A tyrosine sits on a helix of the ribonuclease P protein component from Bacillota, an aromatic ring amid lysines and arginines. Beside it, a stretch of β-sheet offers serines, hydrophobic side chains and backbone groups available for hydrogen bonding. This is the site for our 75-residue minibinder.

The target sequence: MVKRSDALRRKKEFRYTYRAGKSCGGKLLSLVFAKNRGSSVKIGFSVSKKIGNAVVRNRVKRRMREAVTPMIPAIKGGMNLIFIARDAIVEAPFLEIRESMLSQLRRAELLRAEEPV

The starting binder: EPPSDDSVYNFSEAFRIILKAYEKQFPPESKDMSSSEISATLEEIFKKHFPDFSEELISQFVDRILNYIELEQDE

Folding the sequences together gives this model.
């Protein structure tokens, strides 16, 4: 689950990340990320009104949060992340959402380098 | 030079340019446009300023600016 310390909560944190962050795109969603001043990761989700009504937007946000939650221990600290929903996410299978997030995290080099196998 | 669709990009300068151009044309006190109308307007502005970007990359960056605009309009 996304802990309170792992959540991007303040409007100014969103604003900073949107203005300063780098982008990593995708069909279903995109990732904006920027360094923060702490050691923890902070994750936010953004779903535009163009995506759908409130029921649709809340469902999309919940599915994105559920997809990223197991990944959080593997994400480098000291970063603000915003996952931005795109139109295609509404009908996307959960597995595709999860795989898209992993791809973006890898391309952005936000996953910890050592994964024991 | 235009970035590829799958790369990691620093769009902070483009963000500033496009947002400033949008706000000149549509001050915050003007009548609200729908999110789809805002998105279409941002796309037109982006294509004028950065004509070498692919349509997909423009679409992705427009989504970023649209979500920012909606954030600033809430409370």
């Amino acid at each position: 689950m996304v802990k309170r310390s792992d959540a991007l909560r303040r409007k100014k944190e969103f604003r900073y990340t949107y203005r300063a962050g780098k982008s990593c795109g995708g069909k279903l969603l995109s990732l904006v990320f920027a360094k923060n001043r702490g050691s923890s990761v902070k994750i936010g989700f953004s779903v535009s009104k163009k995506i759908g009504n409130a029921v649709v937007r809340n469902r999309v946000k919940r599915r994105m949060r559920e997809a990223v939650t197991p990944m959080i221990p593997a994400i480098k600290g000291g970063m603000n992340l915003i996952f931005i929903a795109r139109d295609a996410i509404v009908e996307a299978p959960f597995l595709e959402i999860r795989e898209s997030m992993l791809s973006q995290l890898r391309r952005a080099e936000l996953l910890r380098a050592e994964e024991p196998v | 030079e235009p970035p590829s669709d799958d790369s990691v990009y620093n769009f902070s300068e483009a963000f500033r340019i496009i947002l400033k151009a949008y706000e000149k044309q549509f001050p915050p006190e003007s009548k609200d446009m729908s999110s789809s109308e805002i998105s279409a307007t941002l796309e037109e502005i982006f294509k004028k300023h950065f004509p070498d970007f692919s349509e997909e990359l423009i679409s992705q960056f427009v989504d970023r600016i649209l979500n920012y605009i909606e954030l600033e309009q809430d409370e």

All structures and binding outcomes here are computational predictions, and none has been measured.

The starting design, our first lead, works mainly through helix 3, which lies against that tyrosine, Y18, and forms salt bridges with the target's K11, R15, K50 and R86. The binder's N-terminal loop pairs with the backbone of target S23, while helices 1 and 2 add some packing.

## Mutant 1: S36K

For the S36K variant, we'd expect binding on par with the current lead's. The serine in binder helix 2 only grazes target K50, and the lysine does the same. The position seems too peripheral for the added positive charge to matter, and S36 stays.

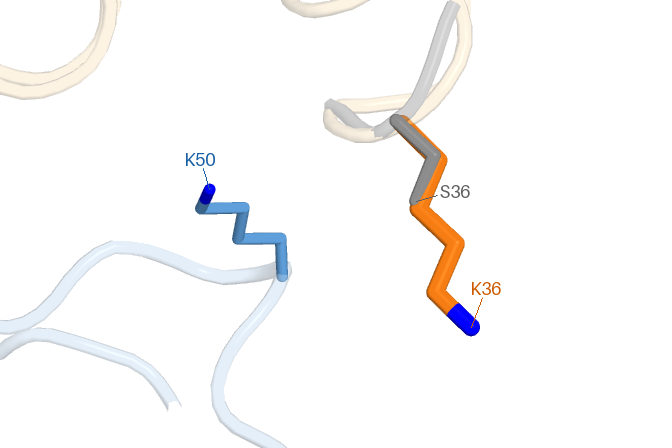
S36K beside target K50, with the old side chain in gray, the new one in orange and the target in blue. In every panel, a dashed line is a polar contact in that particular model; some don't hold up in repeat predictions, and the text doesn't count them.

## Mutant 2: N67A

Adding N67A should make no real difference to binding. In helix 3, the asparagine packs against target Y18, S46 and S48, and hydrogen-bonds to S46 and the S48 backbone. Alanine keeps only the Y18 contact, while binder S39 picks up target K50. Those hydrogen bonds may do little more than repay the cost of taking polar groups out of water. The lead is unchanged.

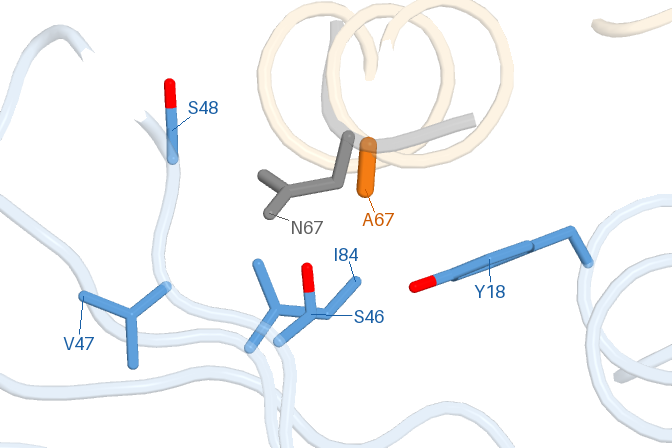
N67A with target Y18, S46, S48 and I84.

## Mutant 3: Y9L/R64M/E75Q

The prediction for Y9L/R64M/E75Q is improved binding relative to the current lead. In helix 3, R64 lies against target Y18, V32 and I84 and hydrogen-bonds to S23 and the backbones of Y18 and G21. Methionine gives up those bonds and settles on the sheet at S23, S30, V32 and I84. Binder F11 now packs against target Y18 and K22 and pairs with the G21 backbone, although binder S35, N67 and Y68 each lose some packing.

A neutral, flexible side chain plausibly suits this partly hydrophobic patch better than a charged one, and may leave room for F11. Still, the credit can't be assigned to R64M alone. Y9L preserves the backbone bond to target S23, and E75Q removes a faint contact with target K11. All three mutations carry forward in the new lead.

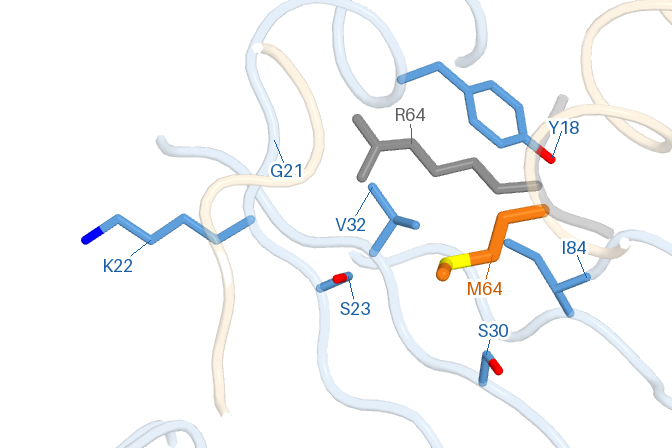
R64M among target Y18, G21, S23, S30, V32 and I84.

## Mutant 4: L71F

With L71F, predicted binding comes out about equal to the current lead's. Near the end of helix 3, leucine nestles against target K11, F14 and Y18, and its backbone hydrogen-bonds to K11. Phenylalanine retains just the K11 and F14 packing, while binder S12 gains contact with target R19. The ring seems to fit without offering any advantage, so L71 stays.

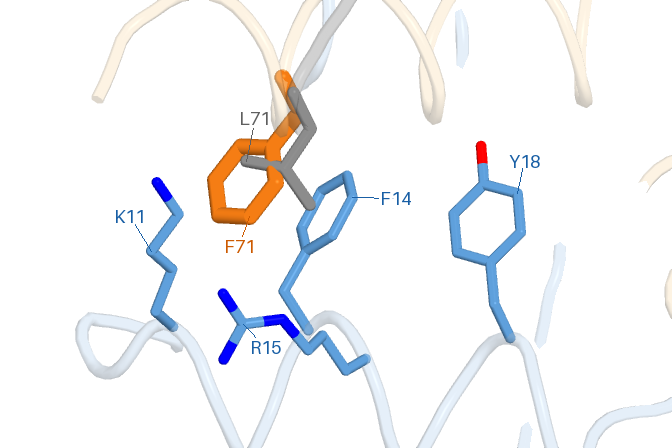
L71F against target K11, F14, R15 and Y18.

## Mutant 5: E70S

The modelled effect of E70S is reduced binding. This helix 3 glutamate lies along target S48 and K49, hydrogen-bonding to S48 and the K49 backbone. Serine hardly reaches S48, and binder N67 loses its packing there too. The length and hydrogen-bond acceptors of glutamate probably both help in this basic corner, and the lead keeps E70.

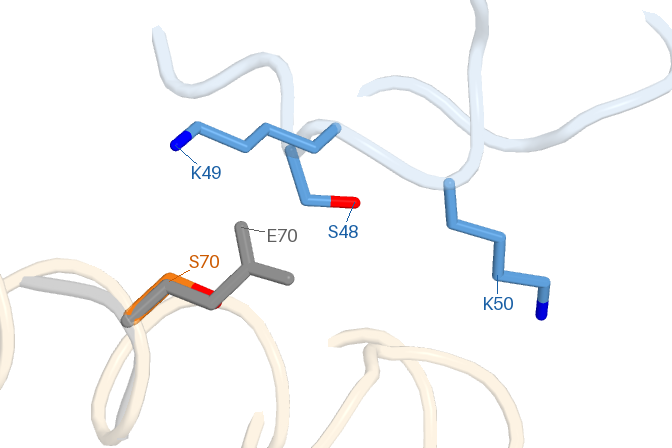
E70S next to target S48, K49 and K50.

## Mutant 6: D6Q

On this prediction, D6Q would leave binding much the same. In the N-terminal loop, D6 rests against target R107 and hydrogen-bonds to it through the binder's backbone. Glutamine loses the packing but keeps the bond, which needs no particular side chain. The mutation is not adopted.

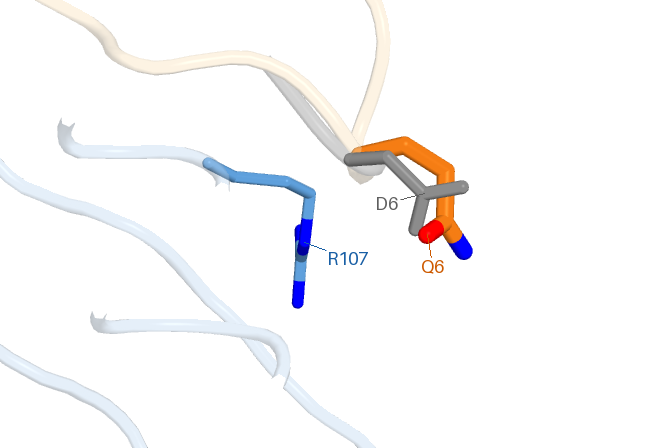
D6Q beside target R107.

## Mutant 7: F11P/S12E/F15W

For F11P/S12E/F15W, we'd expect weaker binding than the current lead's. All three sit in helix 1. F11 spans target Y18, K22, S23 and V32, whereas proline touches only K22 and, lacking an amide hydrogen, is a poor partner for backbone pairing. The bond to target G21 disappears.

S12E loses its own G21 backbone bond and its contact with target A20, and F15W shifts from target R19 to Y18. Loosening the start of this helix is a likely cause, though the mutations can't be separated. None is kept.

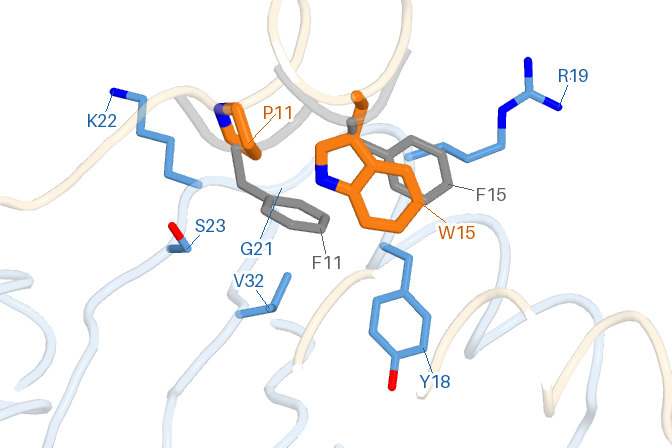
F11P and F15W with target Y18, R19, G21, K22, S23 and V32.

## Mutant 8: S7D/K47R/N67A

Adding S7D/K47R/N67A should leave binding about where it is. Loop position 7 skims target S23, C24 and G25 with either side chain, and position 47 in helix 2 has no lasting target contact before or after. N67A drops the hydrogen bonds and packing at target S46 and S48, retaining only I84. That loss again looks tolerable, and the lead stands.

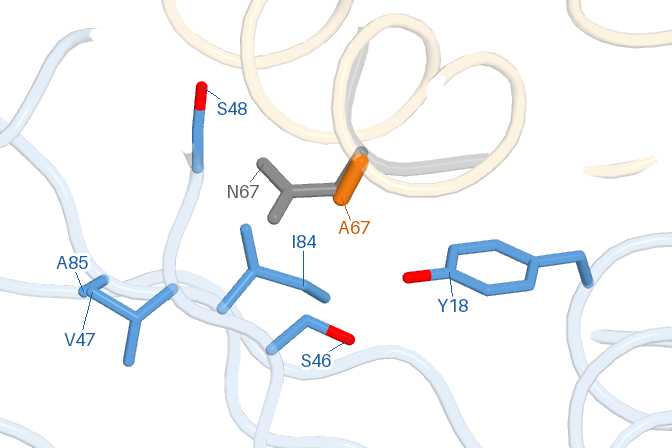
N67A near target S46, S48 and I84.

## Mutant 9: N67A

For N67A alone, now made in the M64 background, the computed call is unchanged binding. Alanine again keeps target I84 and lets go of S46 and S48. This suggests that S7D and K47R were not masking a penalty in the previous mutant. With no gain either, N67 remains.

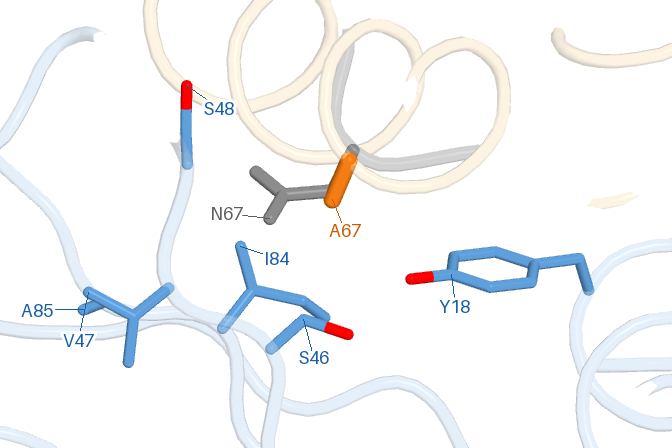
N67A facing target S46, V47, S48 and I84.

## Mutant 10: F11Q/E56P/L71V

With F11Q/E56P/L71V, modelled binding comes out weaker than for the current lead. Q11 hydrogen-bonds to target S23 and the Y18 backbone, but of the ring's broad packing only V32 survives. Neighbouring binder S12 also loses its hold on target A20 and G21.

In helix 3, E56P removes a salt bridge to target R86, and the shorter V71 only brushes the target K11, F14 and Y18 that leucine packs against. Any of these losses could contribute, and the set is discarded.

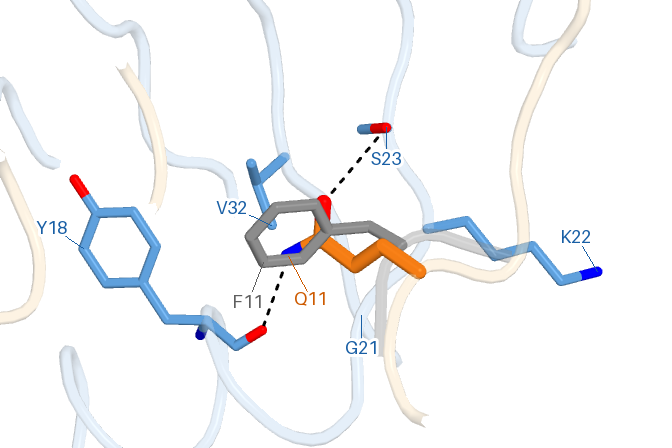
F11Q among target Y18, G21, K22, S23 and V32.

## Mutant 11: L9K/F11L/F15H

The predicted effect of L9K/F11L/F15H is reduced binding. K9 preserves the backbone pairing with target S23, and L11 keeps most of phenylalanine's contacts, missing only S23. H15 leaves target R19 and just grazes Y18. Nearby, binder V8 loses target C24, and binder S12 loses A20 and G21. Small losses along the loop and helix 1 may be adding up, and the lead stays as it is.

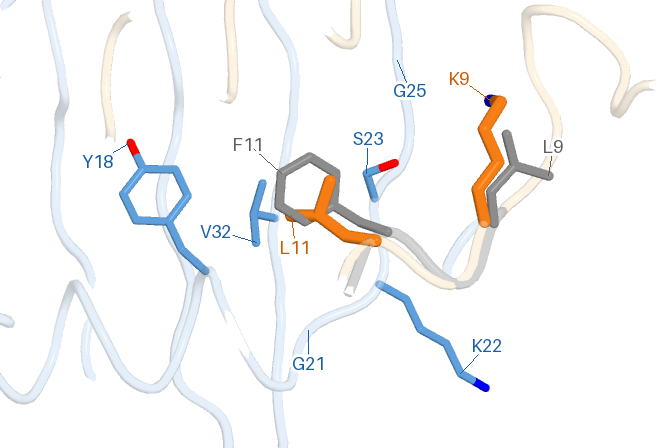
F11L and L9K with target Y18, G21, K22, S23 and V32.

## Mutant 12: Q60R

On this prediction, Q60R would make binding weaker. The helix 3 glutamine packs against target G25 and R86. Arginine keeps G25, adds C24 and hydrogen-bonds to S23, but it leaves R86, and binder S12 loses its backbone bond to target G21. A positive charge near R86 may be unwelcome, or the longer side chain may disturb the neighbouring backbone pairing. Q60 is retained.

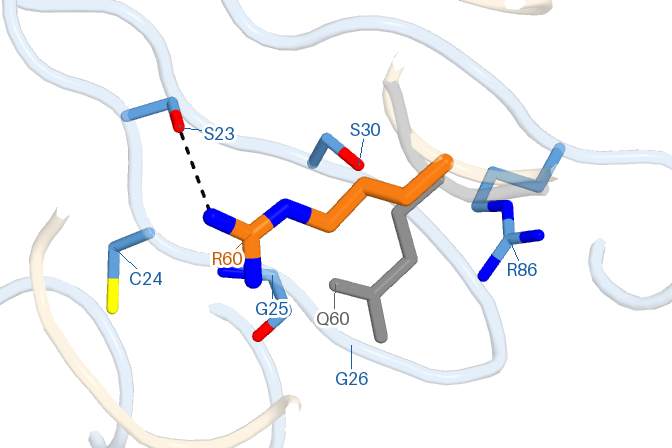
Q60R with target S23, C24, G25 and R86.

## Mutant 13: V8N/F11Q/N67V

For V8N/F11Q/N67V, we'd expect binding to fall below the current lead's. V8 tucks the binder's loop against target K22, C24, F33, R107 and A108. Polar asparagine makes no stable contact there, and the flanking backbone bonds, binder D6 to target R107 and binder L9 to target S23, vanish too.

Q11 touches target G21 and V32 and bonds to the Y18 backbone, but loses the G21 pairing. V67 packs against target Y18, S46, S48 and I84 without asparagine's hydrogen bonds. Losing hydrophobic anchors at 8 and 11 is a plausible explanation, and nothing carries forward.

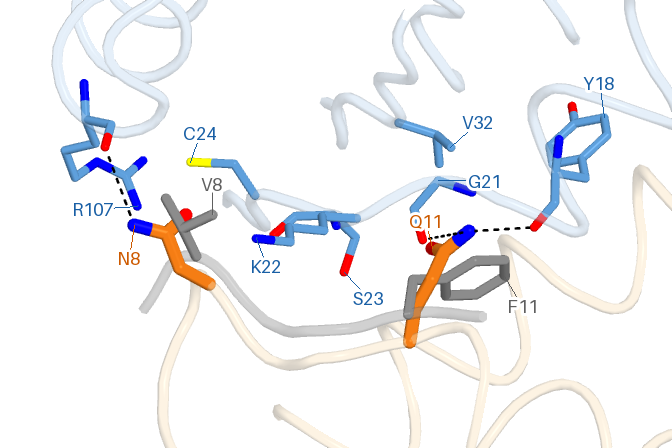
F11Q and V8N with target Y18, K22, C24, V32 and R107.

## Mutant 14: F15L

Adding F15L to the binder should make binding tighter. In the current lead, this helix 1 phenylalanine contacts only target R19, while leucine reaches both Y18 and R19. Binder S12 also gains packing against R19, and binder L71 and E72 against target R15. The smaller, branched side chain may let helices 1 and 3 sit more snugly on the target's helix. This mutant becomes the current lead.

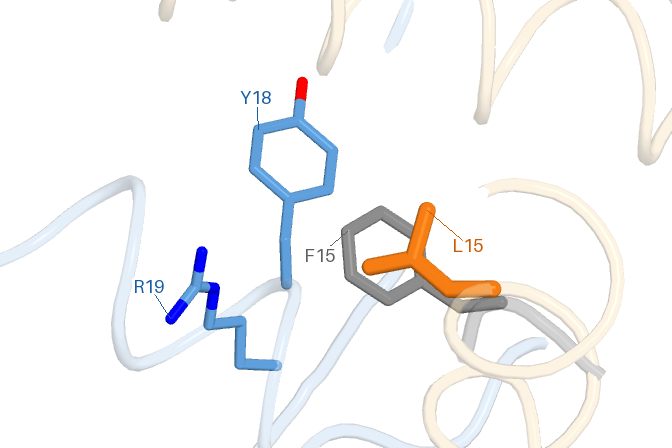
F15L against target Y18 and R19.

## Mutant 15: S7D/S12G/N67A

The computed call for S7D/S12G/N67A is unchanged binding relative to the new lead. Position 7 remains at the fringe. G12 gives up packing against target R19 and A20 but holds the G21 backbone bond, which suggests that the backbone matters more here than the serine side chain. A67 again touches only target I84, while binder M64 loses that contact. The mutations are left behind.

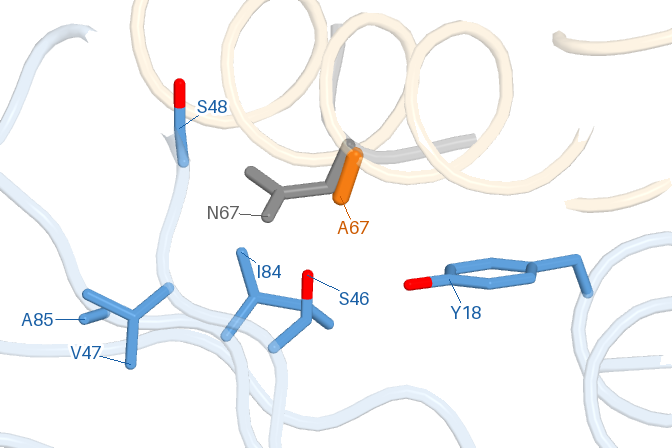
N67A alongside target Y18, S46, S48 and I84.

## Mutant 16: D6Y/S7H/F11Y

With D6Y/S7H/F11Y, predicted binding comes out weaker than for the current lead. Y6 keeps the packing and backbone bond with target R107 but loses the salt bridge that D6 makes in this lead. H7 stays marginal, and Y11 reproduces the contacts of F11. Binder V8 loses target C24, while binder L66 gains target S48.

The contacts don't clearly explain the drop. Burying tyrosine's hydroxyl at position 11 could be costly, but no mutant tests that alone. The lead is unchanged.

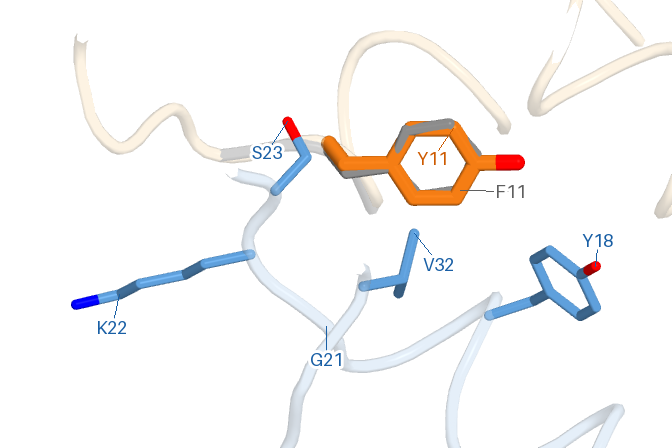
F11Y among target Y18, G21, K22, S23 and V32.

## Mutant 17: S12G/N67A/L71F

Modelled binding for S12G/N67A/L71F is comparable to the current lead's. G12 keeps only its bond to target G21, and A67 only its contact with target I84. F71 covers the same target K11, F14, R15 and Y18 as leucine, without the backbone bond to K11, and binder E72 loses its packing against R15. These substitutions appear tolerable even together, but they are not taken up.

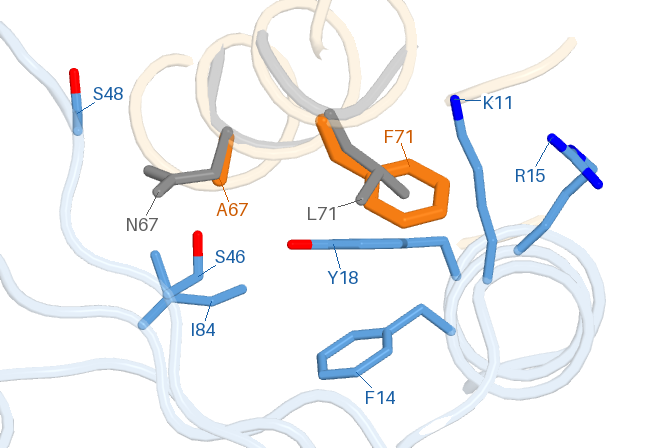
L71F and N67A with target K11, F14, R15, Y18, S46, S48 and I84.

## Mutant 18: E1Q/D6G/L71F

On this prediction, E1Q/D6G/L71F would make binding no different. Position 1 stays free of the target, F71 again preserves leucine's packing, and binder E72 gains a salt bridge to target R19. G6 loses both the packing and the salt bridge with target R107, keeping the backbone bond. That salt bridge looks dispensable, unless the new one compensates for it. The lead stands.

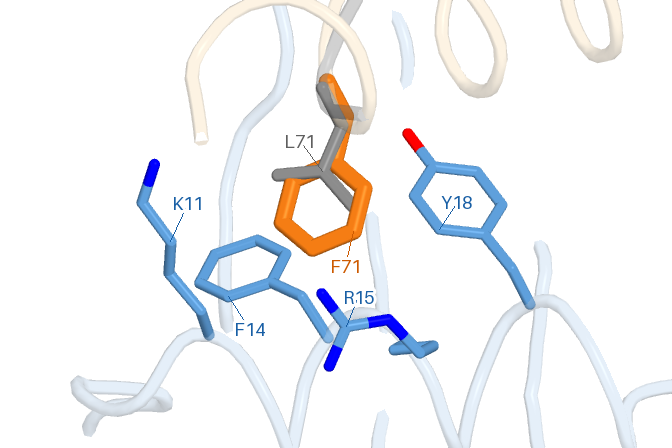
L71F beside target K11, F14, R15 and Y18.

## Mutant 19: L15A/S59Q/L66W

For L15A/S59Q/L66W, we'd expect weaker binding than the current lead's. Alanine falls short of target Y18 and R19, and in helix 3, S59Q loses a hydrogen bond to target R86. W66 stays against target K50 and adds a hydrogen bond to S48, while binder N67 loses its hold on S48. The missing leucine is a reasonable suspect given the F15L result, though its effect isn't isolated. None of these is kept.

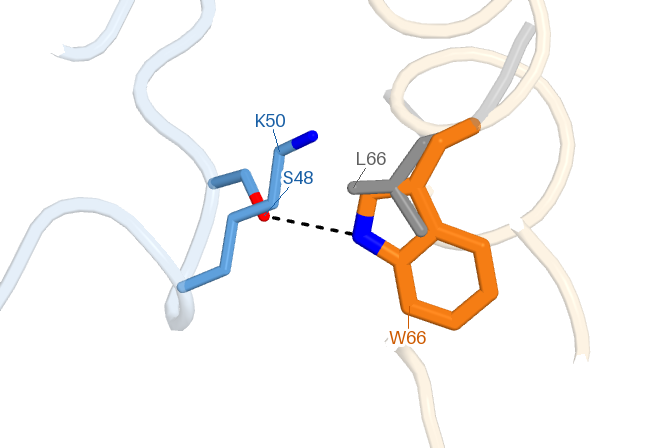
L66W with target S48 and K50.

## What this target wants

The best design carries Y9L/F15L/R64M/E75Q and is predicted to bind far better than the start, with a confidently modelled interface.

Its sequence: EPPSDDSVLNFSEALRIILKAYEKQFPPESKDMSSSEISATLEEIFKKHFPDFSEELISQFVDMILNYIELEQDQ

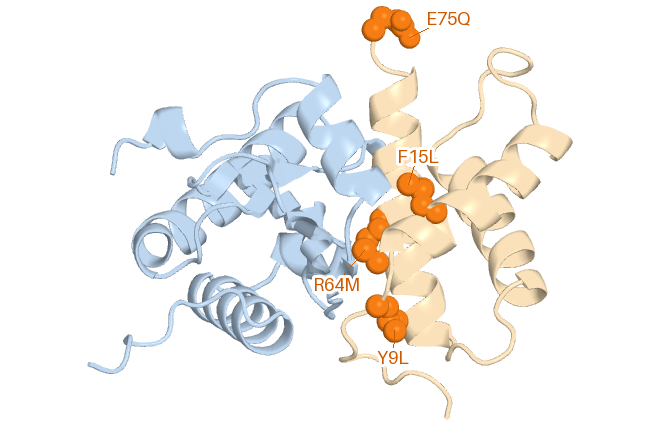
The final complex, with the target in pale blue, the binder in pale orange and the Y9L/F15L/R64M/E75Q side chains as orange spheres.

The predictions favor a hydrophobic centre around target Y18 and the adjoining sheet. The binder supplies phenylalanine at 11, methionine at 64 and leucine at 15, where fit seems to count for more than size. V8 anchors the loop near target F33, and either leucine or phenylalanine serves at 71. Backbone bonds from binder positions 9, 11 and 12 secure target S23 and G21.

Around that centre, the predictions favor acidic and neutral polar partners for a basic surface. Binder E70, at target S48 and K49, and binder Q60, beside target R86, have the most direct support. The binder's E56, D63 and E72 supply salt bridges, though none is tested alone. Binder positions 6, 12 and 67 can shed side-chain contacts at little predicted cost.

The clearest things to avoid are shortening E70 to serine and placing arginine at 60. Combined mutants also argue against replacing F11, making position 8 polar, or trimming the leucines at 15 and 71.